Substitutions in a nanobody against a filarial dynein light chain

This site on dynein light chain from Filarioidea is acidic and largely helical, with a few aliphatic side chains scattered among glutamates and amides. A binder has to cover the small nonpolar patches while leaving the polar groups with either a partner or access to water.

The target sequence is: MFNRQPFSQLRRQSRRWHNSSKKSRPPEITIRSTDFNEQLQEVVKENVKQAMNRCSTENEVASFLKRKFDELEGPCWNCIVGRNFGSHVECTSYIHLIYCKISVILYKID

The starting nanobody (VHH) sequence is: QVQLQESGGGLVQPGGSLRLSCAASGRLRNPLTDSWFRQAPGKEREFVAVALWIDNSAFYADSVQGRFTVSRDDAKNTVYLQMNSLKPEDTAVYYCAILDRVSPRRLRDYWGQGTQVTVSA

Predicted structure:
């Protein structure tokens, strides 16, 4: 367990930015790299927002996204969620994004 | 094999409503999502709405949340976008898209040709 900051605190920061006054940059999801088509990218973005609102830990967010994509696309999806980590993953389909300084990698091998 | 055709666009005054239809010709195998995107002149295409077929949950761009609604009629093989409280900023060509899993490892991404929506006084 390497998470030092409560996820609920990050959720509140994200929500605060989204609802802040007119000149603040709202929290945005930045796609870093993906082979997903446009429709799936939008599904992921919306489910990341939903997971961040409903979940308290990075592990819960990862499980939420993995389960949603297993339902949508069939098993077996994998998901890594964290703030500061290196990664190198070989996969057949993936999306890597950042939301409120949290990195999310959702991927499938096969 | 599947083709999508949008209809229902047109000229409407601000505050008005339109219902866009997207009819699929051909047989979808295991559709996953239906989506709407739009493109205004000189701008990049942007996301409007997406619905998941597994549980009918839907997600909307912030700019249309609460004004637009997606729905589907499986008997007619048709997807709809109900647009209420239209604004001049909604003026664009609207495209529907369906994502279909045609085999365990293959997705097919079908797009319509677009329908023009113009909101002006």
């Amino acid at each position: 367990m390497f998470n030092r900051q409560p996820f609920s605190q990050l959720r509140r920061q994200s929500r605060r930015w989204h609802n802040s006054s007119k000149k603040s940059r709202p929290p945005e999801i930045t796609i870093r790299s993906t082979d997903f088509n446009e429709q799936l990218q939008e599904v992921v973005k919306e489910n990341v927002k939903q997971a961040m609102n409903r979940c308290s830990t990075e592990n819960e967010v990862a499980s939420f996204l993995k389960r949603k994509f297993d339902e949508l696309e069939g098993p077996c999806w994998n998901c890594i969620v964290g703030r500061n980590f290196g990664s190198h993953v070989e996969c057949t389909s993936y999306i890597h994004l950042i939301y409120c300084k949290i990195s999310v990698i959702l991927y499938k091998i096969d | 094999q599947v083709q999508l055709q949008e209809s229902g666009g047109g000229l409407v005054q601000p505050g008005g409503s339109l219902r866009l239809s997207c009819a699929a010709s051909g047989r979808l195998r295991n559709p996953l999502t239906d989506s709407w995107f739009r493109q205004a002149p000189g701008k990049e295409r942007e996301f409007v709405a997406v619905a998941l077929w597994i549980d009918n949950s839907a997600f909307y761009a912030d700019s249309v949340q609460g004004r637009f609604t997606v729905s589907r009629d499986d008997a007619k093989n048709t997807v709809y976008l109900q647009m209420n409280s239209l604004k001049p900023e909604d003026t664009a060509v609207y495209y529907c898209a369906i994502l279909d899993r045609v085999s365990p490892r293959r997705l097919r991404d079908y797009w319509g040709q677009g329908t023009q929506v113009t909101v002006s006084a």

All structures here are computer models, and every effect on binding is predicted from them rather than measured. Numbering is sequential along each chain, not by an antibody scheme, and substitutions are always in the binder.

The first variant, T33L, replaces a CDR1 threonine that hydrogen-bonds to target Gln39. It is a better predicted binder and becomes the best design so far. Leu33 lies against the same glutamine, so nonpolar coverage here appears to be worth more than the hydrogen bond.

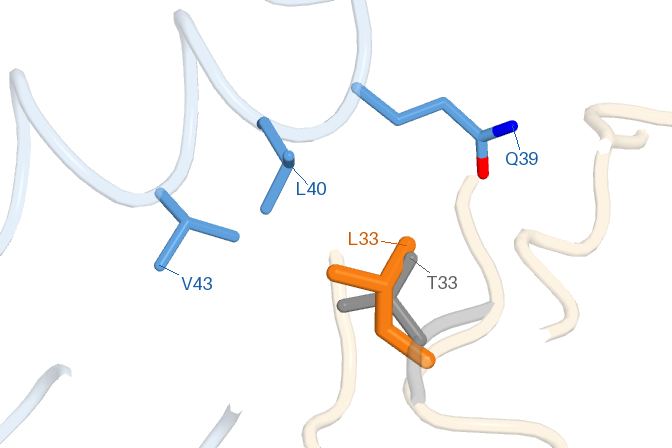
T33L is shown near target Gln39, Leu40 and Val43, with the old binder laid onto the new pose, the old side chain gray, the new one orange and target residues blue. The close-ups each come from a single predicted structure, whose polar contacts are dashed; a bond that most other predictions lack is treated as absent in the text.

S35K changes another CDR1 residue that hydrogen-bonds to target Gln39. It is expected to reduce affinity sharply and is dropped. Modelling finds no reliable pose, possibly because a long, charged lysine cannot fit where serine sits.

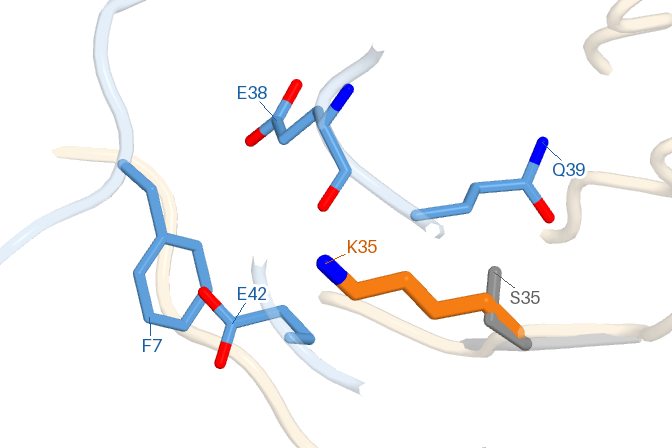
S35K is laid onto the earlier design's pose beside target Glu38, Gln39 and Glu42.

L33S and D109E together change the leucine lying against target Gln39 and a CDR3 aspartate that grazes target Asn37 and Gln39. The pair is predicted to be very harmful and is not kept. Glu109 contacts target Asn37 and hydrogen-bonds to Gln39, but Ser33 hardly reaches that glutamine and binder Ser35 loses its bond to it. The losses may outweigh the new polar contacts, though neither substitution can be blamed alone.

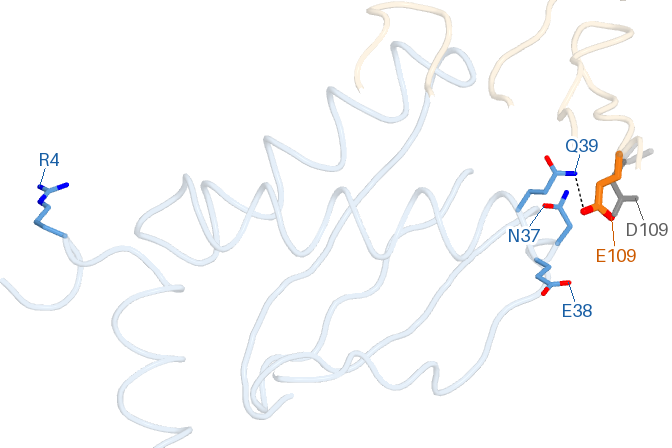
D109E is shown with target Asn37, Glu38 and Gln39.

L52F enlarges a CDR2 leucine that rests on target Val43. The result is a poorer predicted binder, so leucine stays. Phe52 touches both target Val43 and Leu72, while binder Ile54 loses contact with target Glu71. The ring may gain its reach by displacing the neighbouring loop.

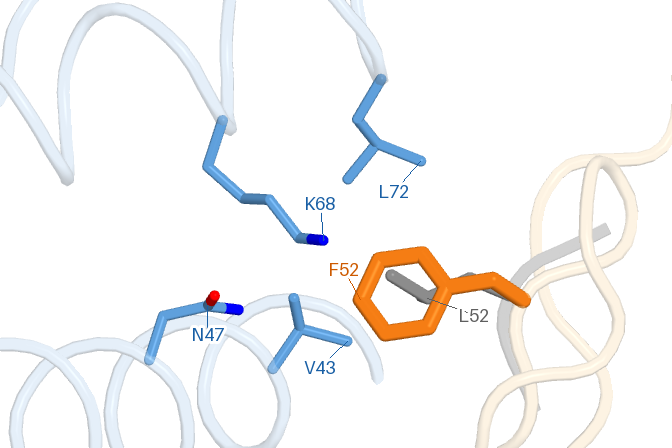
L52F is shown among target Val43, Asn47, Lys68 and Leu72.

L33Q puts an amide in place of the leucine covering target Gln39. It is expected to reduce affinity greatly and is discarded. There is no trustworthy pose to inspect, but the result fits a preference for a nonpolar side chain here.

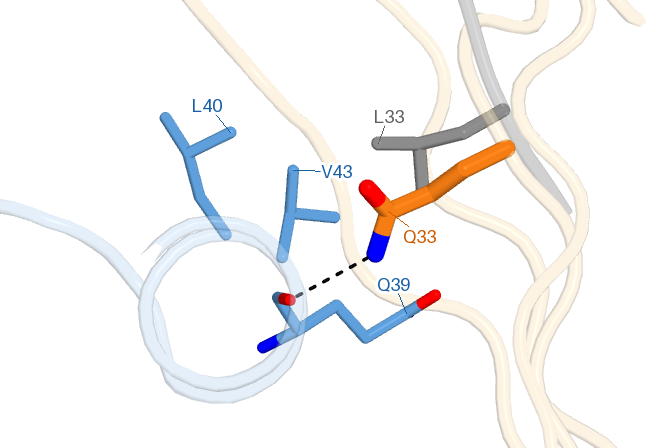
L33Q is shown with target Gln39, Leu40 and Val43.

F59Y adds a hydroxyl to a CDR2 ring that sits against target Glu46. It is predicted to be harmless but brings no gain and is not adopted. Tyr59 keeps that contact and hydrogen-bonds to target Asn47, which may only repay the cost of taking both groups out of water.

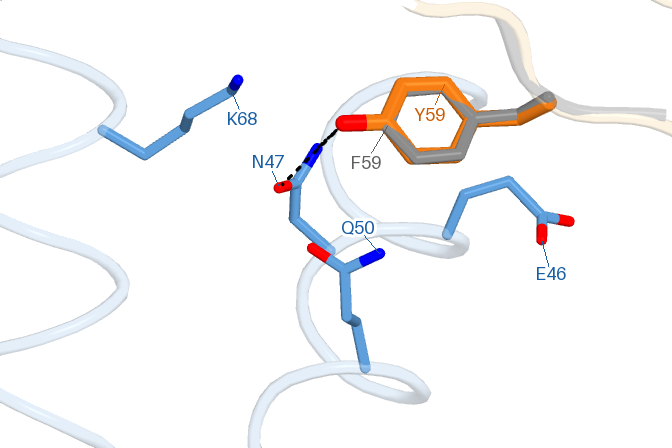
F59Y is shown near target Glu46, Asn47 and Gln50.

R101K and D109S alter two CDR3 residues, an arginine salt-bridged to target Glu73 and the aspartate that grazes target Asn37 and Gln39. Together they are expected to enhance affinity, and both join T33L in the best design so far. Lys101 hydrogen-bonds to the backbone of target Glu73, although it lies near the like charge of target Lys108. Ser109 and the backbone of binder Ala97 both bond to target Gln39. Removing a carboxylate beside an acidic surface may help, but this variant cannot separate the two substitutions.

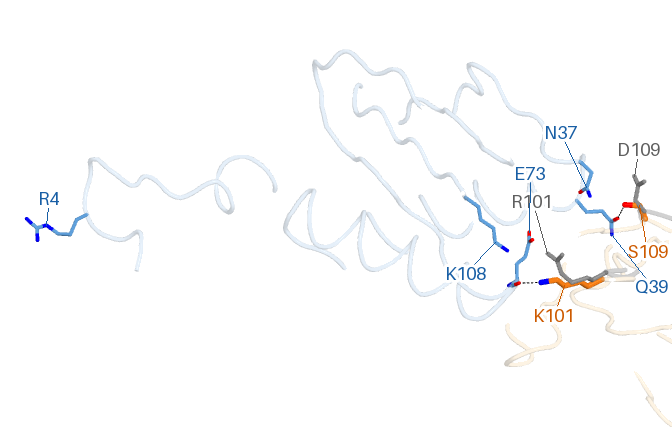
R101K and D109S are shown with target Asn37, Gln39, Glu73 and Lys108.

S35E places an acid where serine hydrogen-bonds to target Gln39. This is a far poorer predicted binder, and Ser35 is retained. The complex cannot be modelled with confidence. Since lysine fares similarly, the likely trouble is size or the burial of either charge.

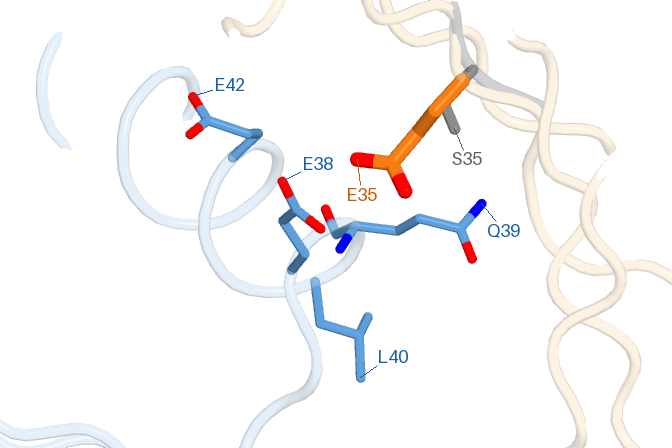
S35E is laid onto the earlier design's pose beside target Glu38, Gln39, Leu40 and Glu42.

L33T and L99S make two leucines polar, the first lying on target Gln39 and the second, in CDR3, on target Leu40. The combination is predicted to be harmful, and both leucines stay. Ser99 hydrogen-bonds to target Asn37, Thr33 only brushes the helix, and binder Ser35 loses its bond to target Gln39. Undoing T33L probably accounts for some of the loss, leaving the share of L99S uncertain.

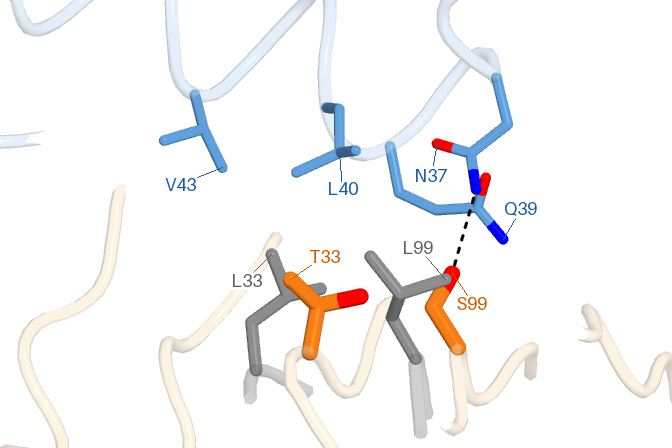
L99S and L33T are shown with target Asn37, Gln39, Leu40 and Val43.

F59D and A97T replace the ring on target Glu46 and a CDR3 alanine that touches target Gln39 and bonds to it through the backbone. They are expected to reduce affinity severely and are dropped. No dependable pose emerges. Asp59 could be repelled by target Glu46, or Thr97 could crowd the glutamine.

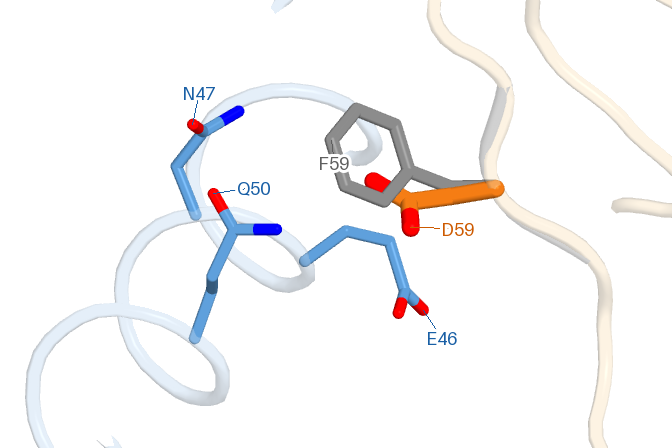
F59D is laid onto the earlier design's pose near target Glu46, Asn47 and Gln50.

F59Y and L99H change the residues resting on target Glu46 and Leu40, respectively. The variant is a much poorer predicted binder and is set aside. Both contacts persist and His99 adds a hydrogen bond to target Asn37, but binder Ser35 and Ala97 lose their bonds to target Gln39. Because F59Y alone is neutral in an earlier design, histidine is the likelier cause, perhaps by disturbing the fit around that glutamine.

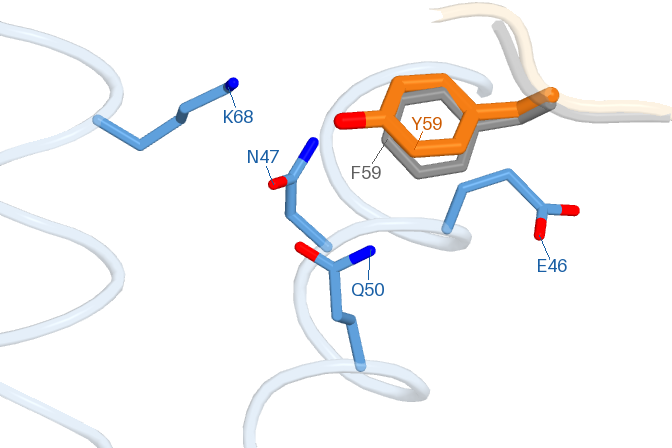
F59Y is shown with target Glu46, Asn47, Gln50 and Lys68.

F59L swaps the ring on target Glu46 for a branched aliphatic group. It is predicted to be harmful, so Phe59 remains. Leu59 touches the same residue, and the contacts alone do not explain the loss. A broad, flat ring, which tyrosine also has, may cover the helix better.

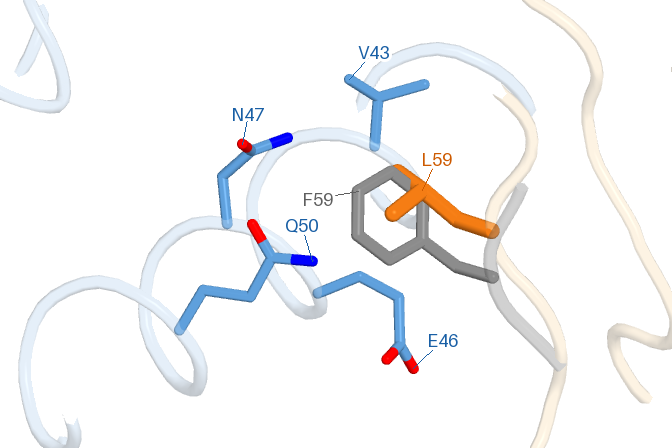
F59L is shown beside target Val43, Glu46 and Asn47.

L32W enlarges a CDR1 leucine that skims target Leu72 and Glu73. It is expected to reduce affinity markedly and is not kept. Trp32 settles against target Glu73, while binder Leu99 shifts from target Leu40 to Asn37. The bulky indole may push CDR3 off a useful nonpolar contact.

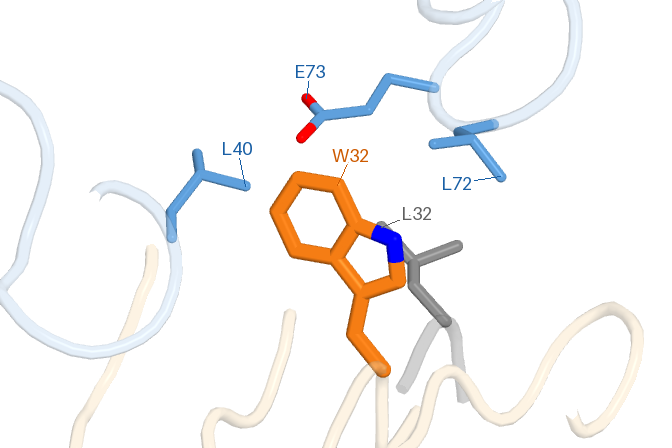
L32W is shown with target Leu40, Leu72 and Glu73.

L52I and S57T add beta branching in CDR2, where leucine rests on target Val43 and serine just reaches target Lys68. Predicted affinity is essentially unchanged, and neither is adopted. Ile52 only grazes target Leu72, and Thr57 makes no lasting contact. New packing of binder Leu33 on target Leu40 and Val43 may offset what is lost.

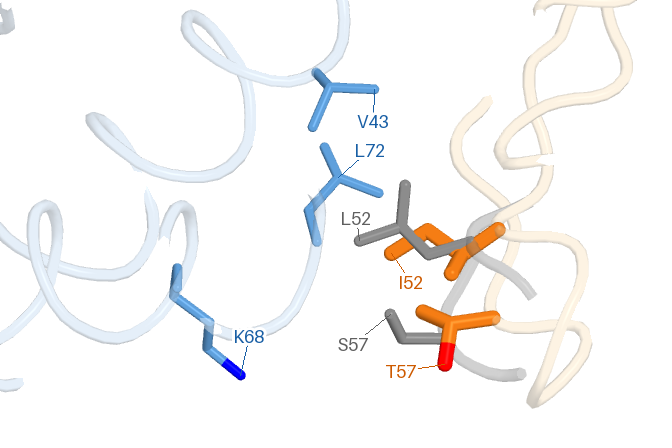
L52I and S57T are shown with target Val43, Lys68 and Leu72.

V50T exchanges a methyl for a hydroxyl on a CDR2 valine that contacts target Val43. It is predicted to be helpful and is added to the best design so far. Thr50 and binder Leu52 now scarcely meet that valine, but binder Phe59 gains contact with it and with target Glu42, and binder Ser35 packs against target Gln39. Binder Asp55 loses both a salt bridge to target Lys68 and a close approach to the like charge of target Glu71. The benefit seems to come from a resettled interface rather than from a bond made by threonine.

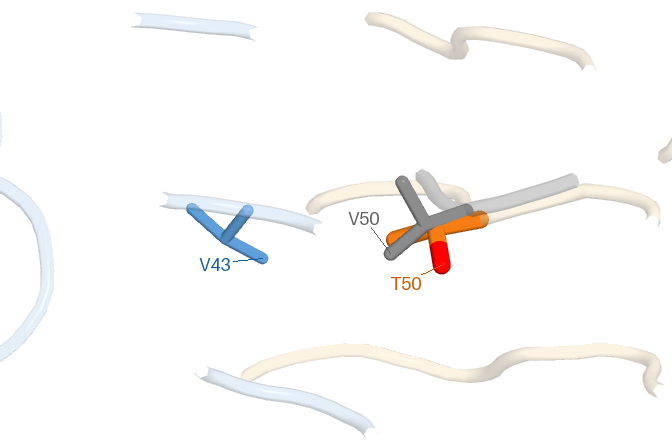
V50T is shown beside target Val43.

R105Y replaces a CDR3 arginine lying against target Asp110. It is an equally good predicted binder, and arginine stays. Tyr105 makes the same contact, suggesting that positive charge matters little here.

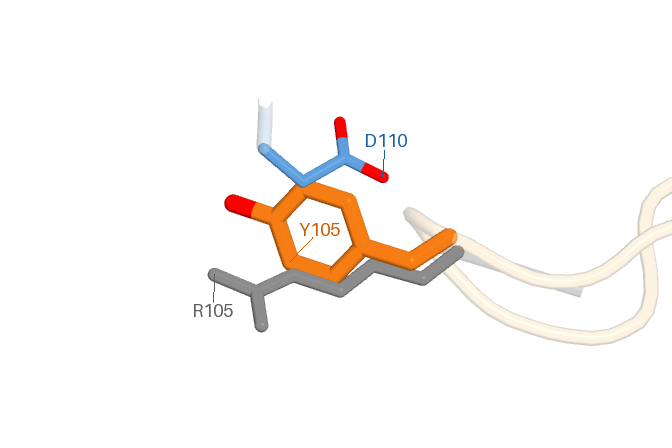
R105Y is shown beside target Asp110.

K101R restores arginine where lysine bonds to the backbone of target Glu73, near target Lys108. It is expected to leave affinity about the same, so Lys101 is retained. Arg101 keeps both interactions and adds a salt bridge to target Glu73. With the two bases apparently interchangeable, D109S is the likelier source of the earlier paired gain.

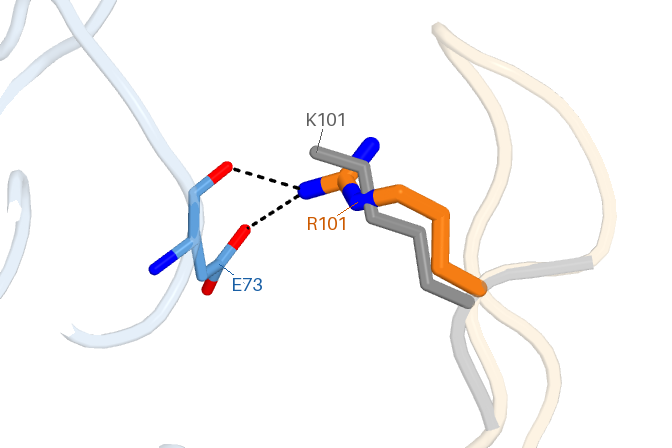
K101R is shown beside target Glu73.

L33G and L52Q remove the side chain covering target Gln39 and replace a leucine now only loosely touching target Val43 and Leu72. The pair is predicted to be strongly harmful and is discarded. Gln52 hydrogen-bonds to target Asn47 and contacts Leu72, but Gly33 offers little to target Gln39. Binder Phe59 also leaves target Glu42 and Val43, and binder Leu99 leaves target Leu40. Lost packing is a plausible cause, though it cannot be assigned to one substitution.

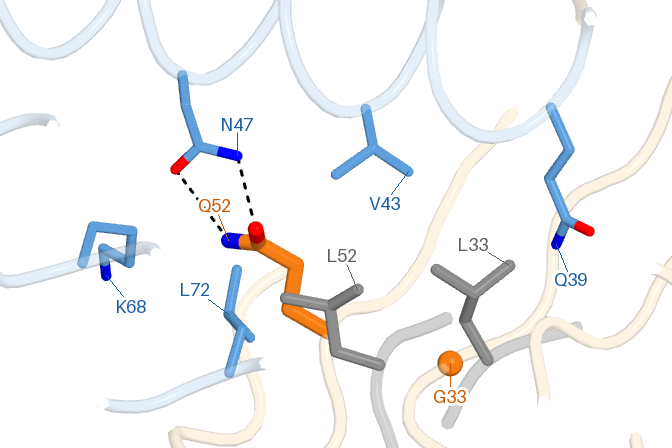
L52Q and L33G are shown with target Gln39, Val43, Asn47 and Leu72.

The best design overall carries T33L, V50T, R101K and D109S. It is a far better predicted binder than the starting nanobody, and its interface is modelled with confidence.

Its sequence is: QVQLQESGGGLVQPGGSLRLSCAASGRLRNPLLDSWFRQAPGKEREFVATALWIDNSAFYADSVQGRFTVSRDDAKNTVYLQMNSLKPEDTAVYYCAILDKVSPRRLRSYWGQGTQVTVSA

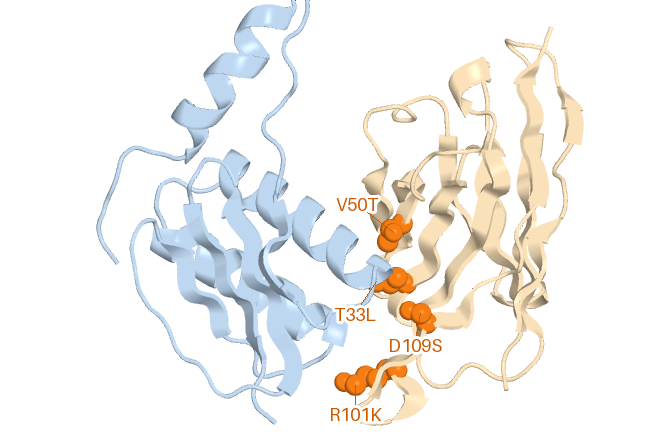
The whole final complex is shown with the target pale blue, the binder pale orange and the side chains that differ from the start as orange spheres.

The predictions favor a binder that encloses target Gln39, with nonpolar Leu33 against it and hydrogen bonds from small Ser35, Ser109 and the Ala97 backbone. Around this centre they favor Leu99 on target Leu40, an aromatic ring at binder position 59 across target Glu42, Val43 and Glu46, and threonine over valine at binder position 50. Framework Phe37, Phe47 and Trp111 between them cover target Glu38 and Glu42, and framework Arg45 forms a salt bridge with the former, though none of these is tested by substitution. Binder position 101 accepts lysine or arginine, and 105 accepts arginine or tyrosine.

The predictions disfavor long, charged side chains at binder position 35, polar residues or glycine at 33, larger aromatics at 32 and 52, and probably polar replacements at 99. An added hydrogen bond or salt bridge at the rim is not by itself expected to enhance affinity, and it appears a poor trade when it costs packing or the bonds to target Gln39.